User: The target is the FKBP-type PPIase domain of trigger factor from Roseobacter denitrificans: GDQIVMDFLGKVDGEAFDGGAAEDYPLVLGSNSFIPGFEEQLVGVKAGEEKAVTVTFPENYQAENLAGKEAVFECTVKEVKKPVPA

The starting design is a nanobody: QVQLVESGGGLVQAGDSLRLSCAASGRIDEIKNVAWFRQAPGKEREFVAAIDWIRELPYYADSVRGRFTISKDNAKNTVNLRMNSLKSEDTAIYYCAASRRVIFGGDFREEDFDYWGQGTQVTVSS

Structure prediction before any mutation:
């Protein structure tokens, strides 16, 4: 997948949670590094696009205040880079 | 595969400082978090400190907050743990660990980490 560079702000029950925000964060779509269901919602995004990504934290997530909770990540896509051959 | 090599352990006196280093090599593009855990004799391994690899956000266990500082050296792909005001209860084997997943919420468990170093001994004599 493509690499995107984005800002994001994660919220649970409408409130930002600790460690849930970043600026200029590089994410390779398909890397499975974010919560399940996150990256696929960003497939096809374009630079300048704002997208709300809704995911549910796994029930066994290590942070009990997040486990099993629905989160909305307010994402602002700044760059989209095509894969570079290894 | 990510390889992690710890260094900097040793024998020191209470009140001294030490700097531990964790050098990462291999597929370092997979790394999302690096953490230090420690295991004292007769105790369970416990979380000490972590740093988000990309955002460089530090996190600390309550027992070390204010005394330990975690940081990343981007030029060397190395995470450092500066341990000040060491106490006898800080005596332990310190392990570096890396996770391929972004960890939200500031809680870190052993099972959330994919790669582990061999550990380095820190001994603090009174």
């Amino acid at each position: 997948g493509d690499q995107i560079v984005m800002d994001f702000l994660g919220k649970v029950d409408g409130e930002a949670f600790d460690g849930g925000a970043a600026e200029d964060y590089p994410l390779v779509l398909g890397s499975n590094s974010f919560i399940p269901g996150f990256e696929e919602q960003l497939v096809g995004v374009k630079a300048g696009e704002e997208k709300a990504v809704t995911v549910t934290f796994p029930e066994n997530y290590q942070a009990e205040n997040l486990a099993g909770k629905e989160a909305v990540f307010e994402c602002t896509v700044k760059e989209v880079k095509k894969p570079v051959p290894a | 595969q990510v390889q992690l090599v710890e260094s900097g352990g040793g024998l020191v006196q209470a009140g001294d400082s030490l700097r531990l280093s964790c050098a990462a090599s291999g597929r370092i593009d997979e790394i999302k978090n690096v953490a230090w855990f420690r295991q004292a004799p007769g105790k369970e391994r416990e979380f000490v400190a972590a740093i988000d690899w990309i955002r460089e956000l530090p996190y600390y266990a309550d027992s070390v907050r204010g005394r330990f500082t975690i940081s990343k050296d981007n030029a060397k792909n190395t995470v450092n743990l500066r341990m000040n005001s060491l106490k006898s209860e800080d005596t332990a084997i310190y392990y570096c660990a890396a996770s391929r997943r972004v960890i939200f919420g500031g809680d870190f468990r052993e099972e959330d980490f994919d790669y582990w170093g061999q550990g380095t001994q820190v001994t603090v004599s009174s």

Where do they meet?

Advisor: All structures and outcomes here come from computation, not measurement. Numbering runs sequentially along each chain, without an antibody scheme.

The binder's CDR3 places F104 in a hydrophobic pocket lined by target F8, F17, F34, I35, F57, Y61 and F73. Binder V102 and G105 make backbone hydrogen bonds with target S33 and D18. CDR2 rests against target Y25, while binder D107 and R109 meet the target loop around Q62.

User: What do R101Y and V102M do in the first trial?

Advisor: Predicted binding is about the same. Y101 rests against target N32 and S33, which arginine only grazes. M102 keeps valine's backbone bond to target S33 and contact with F34, and also reaches Y25. The added contact brings no clear benefit, so the starting design stays.

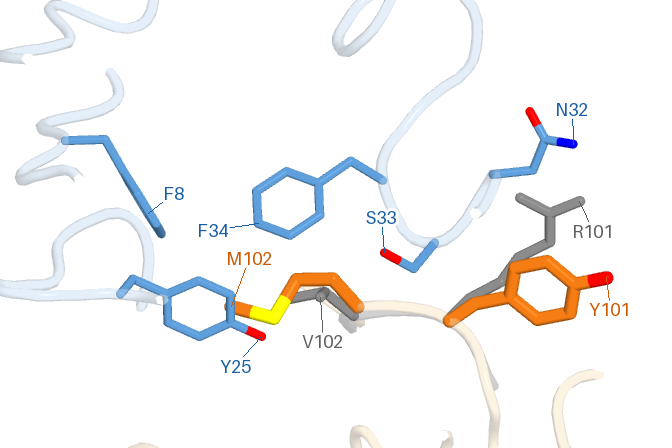
R101Y and V102M by target Y25, N32, S33 and F34, with old side chains gray, new ones orange and target residues blue. Here and below, any dashes link polar atoms that lie close in one sampled model; the description keeps to bonds found in a majority of the models.

User: What about F104R?

Advisor: Predicted affinity falls sharply. Phenylalanine sits among the target's aromatic rings, whereas the arginine variant cannot be placed reliably. Burying a charge in that oily pocket is probably costly.

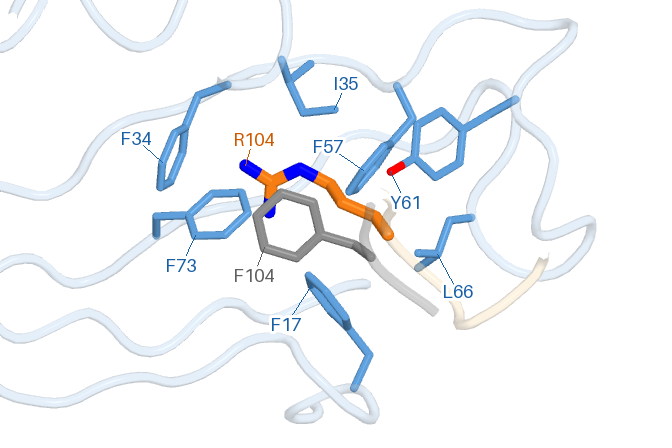
F104R laid onto the earlier design's pose, with target F17, F34 and Y61.

User: And R100D with I103A?

Advisor: Predicted affinity hardly moves. Either residue at binder position 100 only brushes target S33, and alanine gives up most of isoleucine's contact with target Q62. Neither original side chain seems to carry much of the interface.

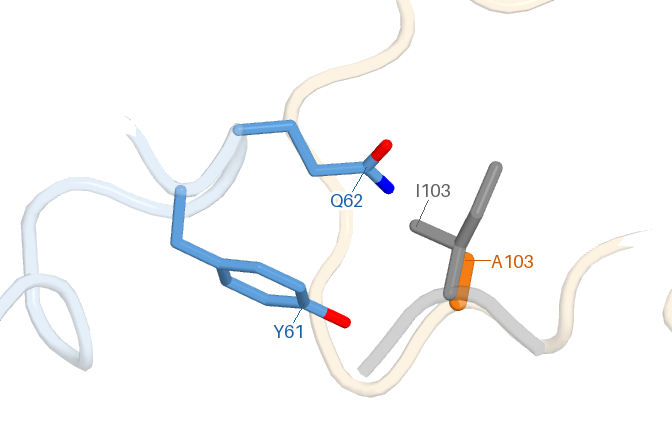
I103A beside target Y61 and Q62.

User: How do D107T and D112H fare?

Advisor: They leave predicted binding essentially level, and neither is kept. Threonine lies against target Q62 and A63 just as aspartate does. H112 makes closer contact with Q62, while binder R109 loses its hydrogen bond to the target's N60 backbone.

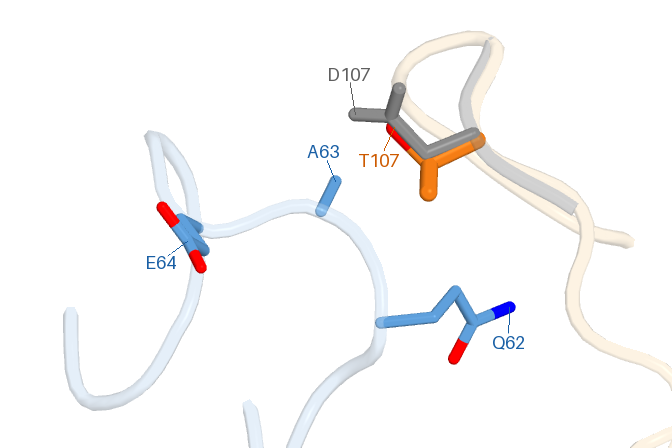
D107T beside target Q62, A63 and E64.

User: What happens with V102T and F104Q?

Advisor: Predicted binding is far weaker, with no dependable pose. Valine against target F34 and phenylalanine in the pocket both give way to polar residues. Losing the ring is a plausible cause, though this trial cannot separate the changes.

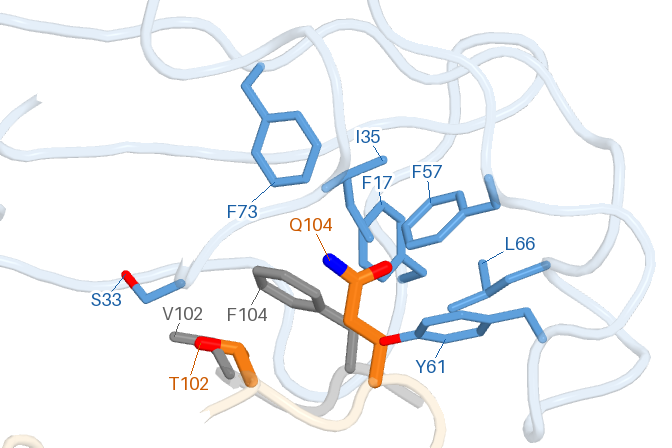
V102T and F104Q laid onto the earlier design's pose, with target S33, I35 and Y61.

User: What about R55F with R109Q?

Advisor: Predicted affinity falls a long way. Binder R55 donates hydrogen bonds to the target backbone at G19 and A21 and lies against A22 and Y25; binder R109 bonds to target N60. The variant's placement is uncertain, but a phenylalanine side chain cannot make R55's bonds, which may contribute.

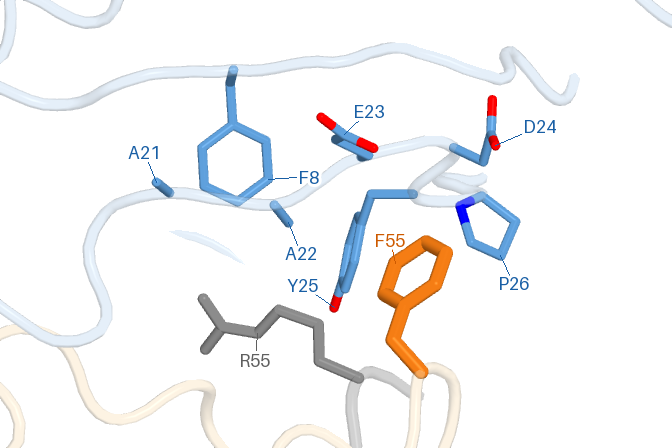
R55F near target A21, A22 and Y25.

User: And R101Q?

Advisor: There is no clear shift in predicted binding. Glutamine hydrogen-bonds to the target's N32 backbone and leans on S33, both of which arginine barely reaches. A bond at this edge may simply replace one with water.

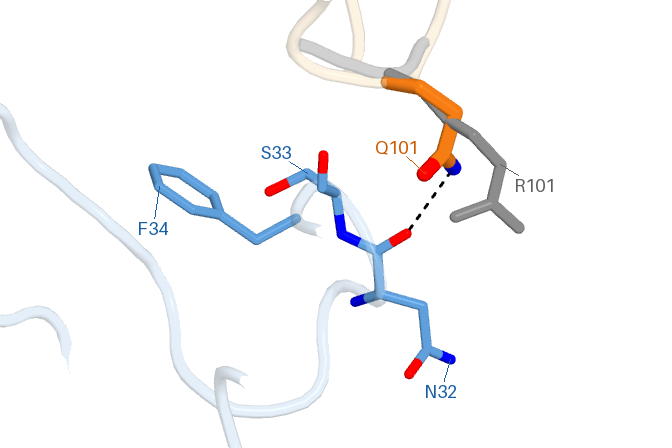
R101Q beside target N32, S33 and F34.

User: What does I54L do?

Advisor: Predicted affinity holds steady. Leucine covers target Y25 and P26 as isoleucine does, suggesting that this patch accepts either hydrophobic shape.

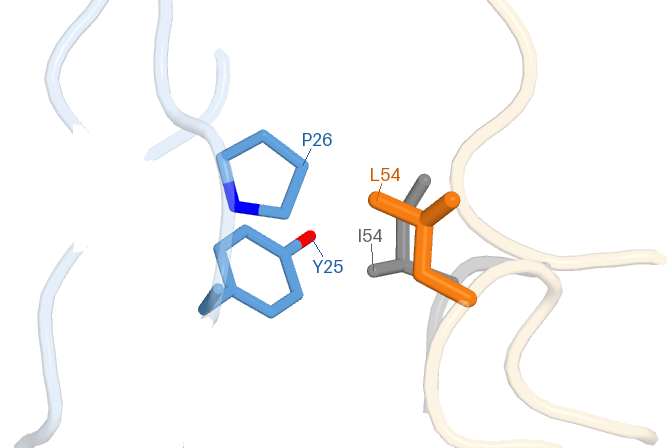
I54L against target Y25 and P26.

User: How about V102Y?

Advisor: Predicted binding stays about level. Tyrosine retains valine's contacts with target S33 and F34, reaches Y25 and hydrogen-bonds to the G19 backbone. However, binder R55 loses its own bond to G19, and binder F104 loses contact with target F8, so gains and losses may cancel.

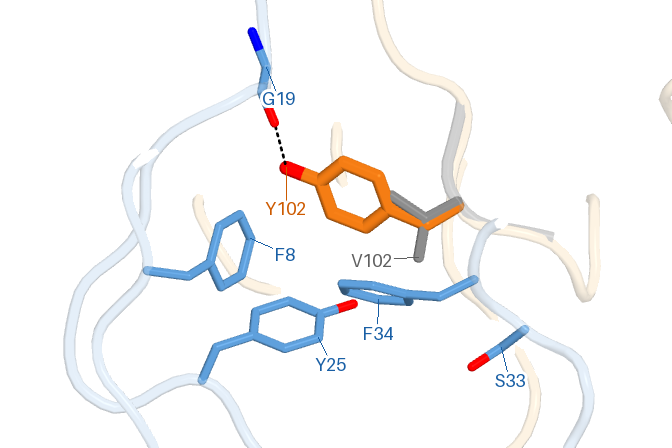
V102Y among target G19, Y25, S33 and F34.

User: And F104I?

Advisor: Predicted binding is much weaker, and no convincing pose emerges. Isoleucine is hydrophobic, but smaller than phenylalanine and branched. The target's pocket appears to need the reach and flat face of a ring too.

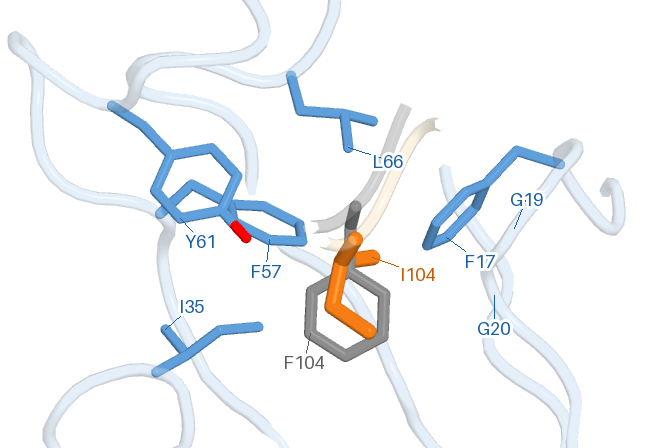
F104I among target F17, I35, F57 and Y61.

User: What comes of R55Y with R101Y?

Advisor: Predicted affinity falls steeply, leaving no trustworthy pose. R101Y is tolerated in the first trial, so suspicion rests on R55Y. Like phenylalanine, tyrosine probably cannot reproduce arginine's bonds to target G19 and A21.

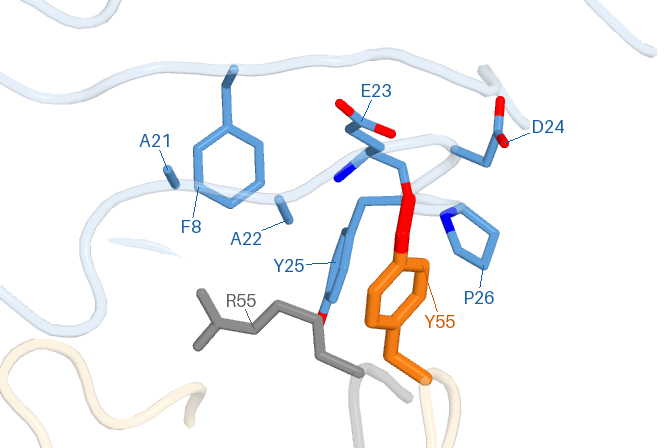
R55Y near target A21, A22 and Y25.

User: And R100Y with F104N?

Advisor: This pair makes predicted binding far weaker, and the new contacts are uncertain. Binder R100 only skims target S33, so the likelier cause is putting a small, polar asparagine where phenylalanine meets the pocket walls.

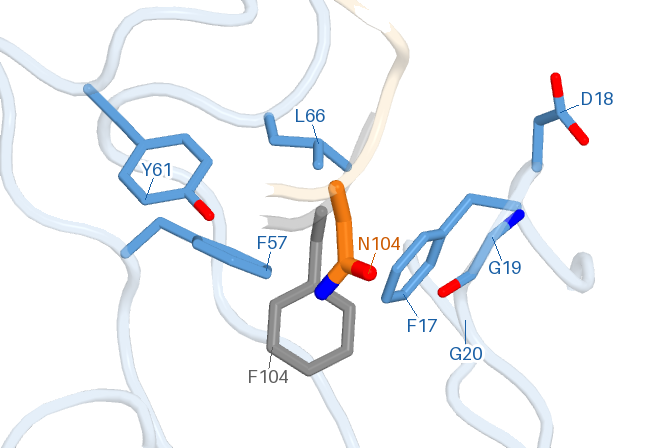
F104N laid onto the earlier design's pose, with target F17, F57 and Y61.

User: What about F104W?

Advisor: Predicted binding is stronger. Tryptophan keeps all of phenylalanine's pocket contacts and the backbone hydrogen bond to target Y61, and adds contact with G19. Its larger aromatic surface probably fills the pocket more completely. Nearby, binder D112 gains a hydrogen bond to target Q62, binder I103 eases away from Q62, and binder R109 loses its bond to target N60. This becomes the best design so far, and W104 carries forward.

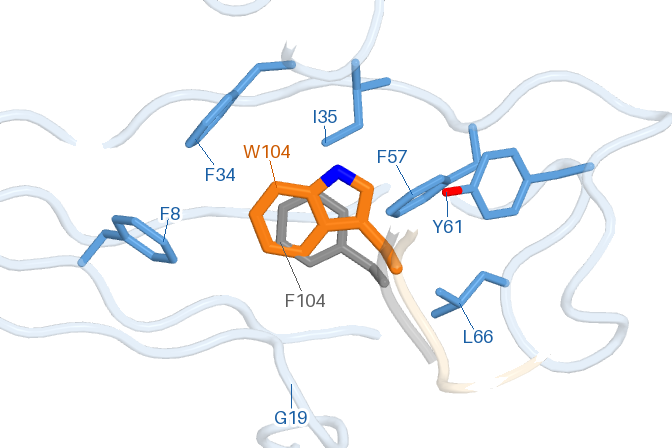
F104W among target F8, G19, F34, F57 and Y61.

User: What does Y59R do on that design?

Advisor: Predicted affinity is little changed, so tyrosine stays. It only grazes target G19, whereas arginine forms a salt bridge with D18. The cost of drawing those charges away from water may offset their attraction.

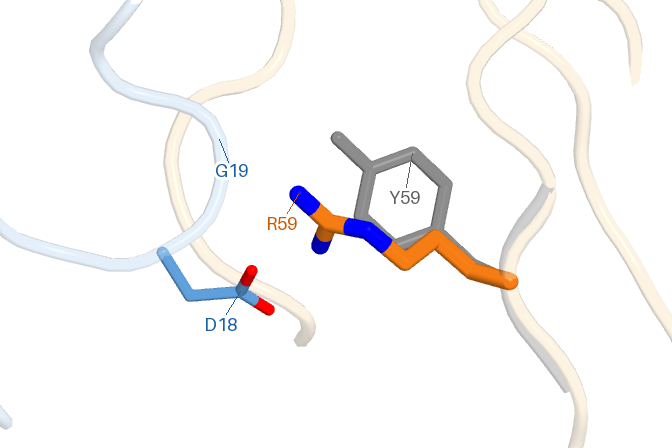
Y59R beside target D18 and G19.

User: And W104F with G105D?

Advisor: Predicted binding is far weaker than for the best design so far, with no reliable pose. Restoring phenylalanine makes this the starting design plus G105D, which implicates aspartate in the lost pose. Glycine lies near target D18, A63 and L66; an acidic side chain could crowd them, repel D18 or strain the binder's loop.

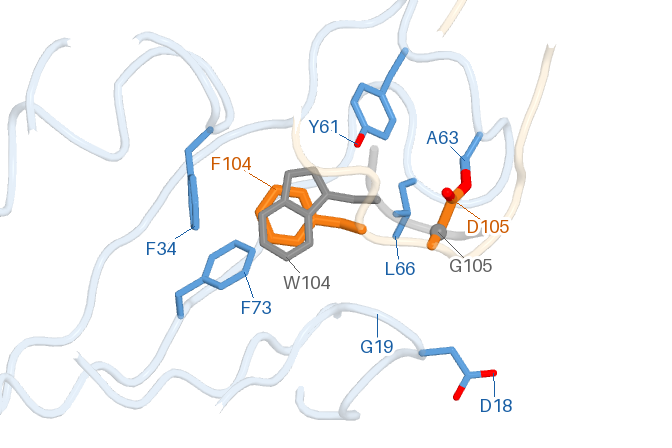
W104F and G105D near target D18, F34, Y61 and L66.

User: How does I54L fare alongside W104?

Advisor: Predicted binding again stays much the same. Both side chains sit against target Y25 and P26, and isoleucine remains.

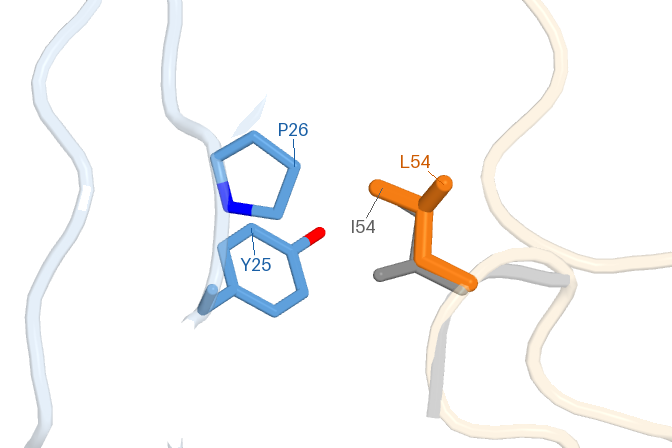
I54L next to target Y25 and P26.

User: What about D107T with D112N?

Advisor: Predicted affinity rises, and both changes join the best design so far. T107 keeps aspartate's contacts with target Q62 and A63, while N112 rests on Q62 without aspartate's hydrogen bond. These contacts do not explain the gain. Removing negative charge near an acidic target may help, but D107T with D112H also removes it and makes no clear difference alongside F104. The residue at 112 or the presence of W104 could matter, so neither change earns the credit alone.

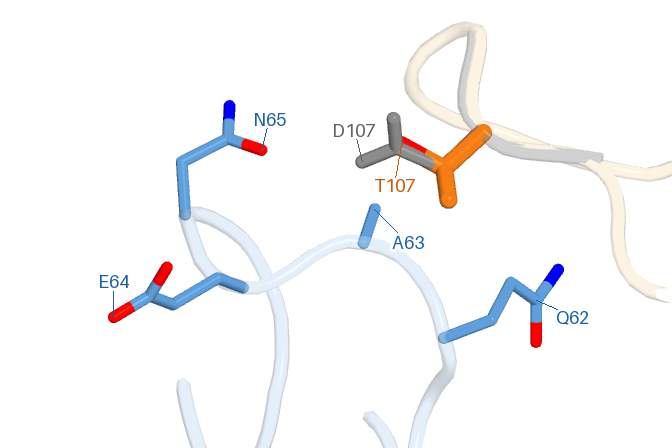
D107T beside target Q62, A63, E64 and N65.

User: And I103T with G105R?

Advisor: Predicted affinity falls heavily, and the variant has no credible pose. Binder I103 only brushes target Y61 and Q62, and alanine is tolerated there earlier, so G105R is the likelier cause. Since both an acidic and a basic replacement accompany large losses, glycine's small size or backbone freedom probably matters more than charge.

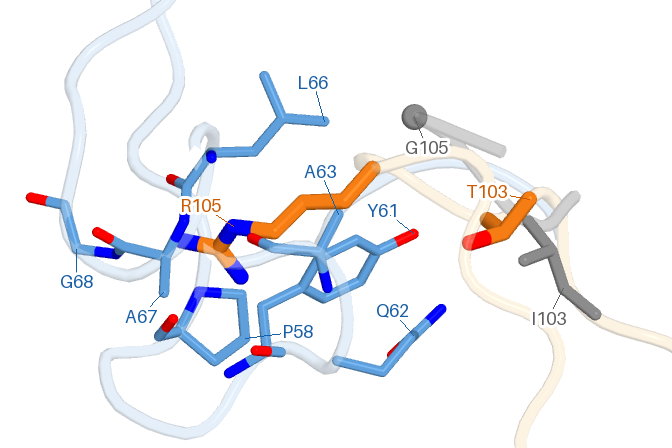
I103T and G105R laid onto the earlier design's pose, with target Y61, Q62, A63 and L66.

User: Which design is best overall?

Advisor: The one carrying F104W, D107T and D112N: QVQLVESGGGLVQAGDSLRLSCAASGRIDEIKNVAWFRQAPGKEREFVAAIDWIRELPYYADSVRGRFTISKDNAKNTVNLRMNSLKSEDTAIYYCAASRRVIWGGTFREENFDYWGQGTQVTVSS

Its predicted binding is far stronger than the starting design's, with moderate confidence in the modelled interface.

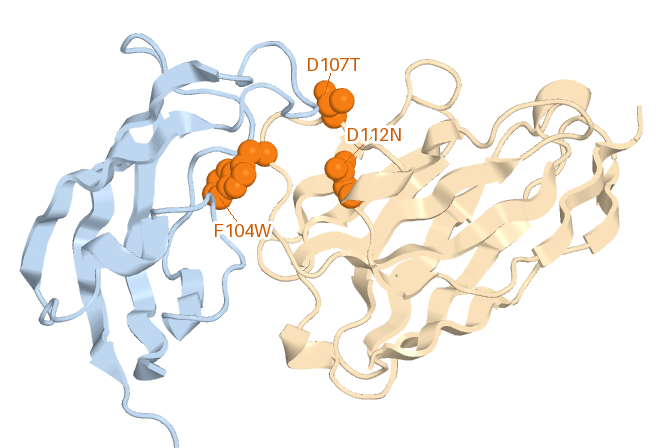
The whole final complex, with the target pale blue, the binder pale orange and side chains that differ from the start as orange spheres.

User: What does this target want from a binder?

Advisor: Above all, the predictions favor a large aromatic side chain at binder position 104, with tryptophan ahead of phenylalanine. Around it, they favor glycine at 105 and arginine at 55, which bonds to the target's G19 and A21 backbone, although the evidence for arginine comes from paired changes. With W104 present, they prefer neutral, polar T107 and N112 together against target Q62.

Elsewhere there is latitude. Binder position 54 takes isoleucine or leucine against target Y25 and P26, and binder position 102 keeps its backbone bond to target S33 with valine, methionine or tyrosine. Extra contacts from binder positions 59 and 101 bring no clear predicted gain. The changes to avoid are charged, polar or smaller aliphatic residues at 104, and probably aromatic replacements at 55 and bulky or charged side chains at 105.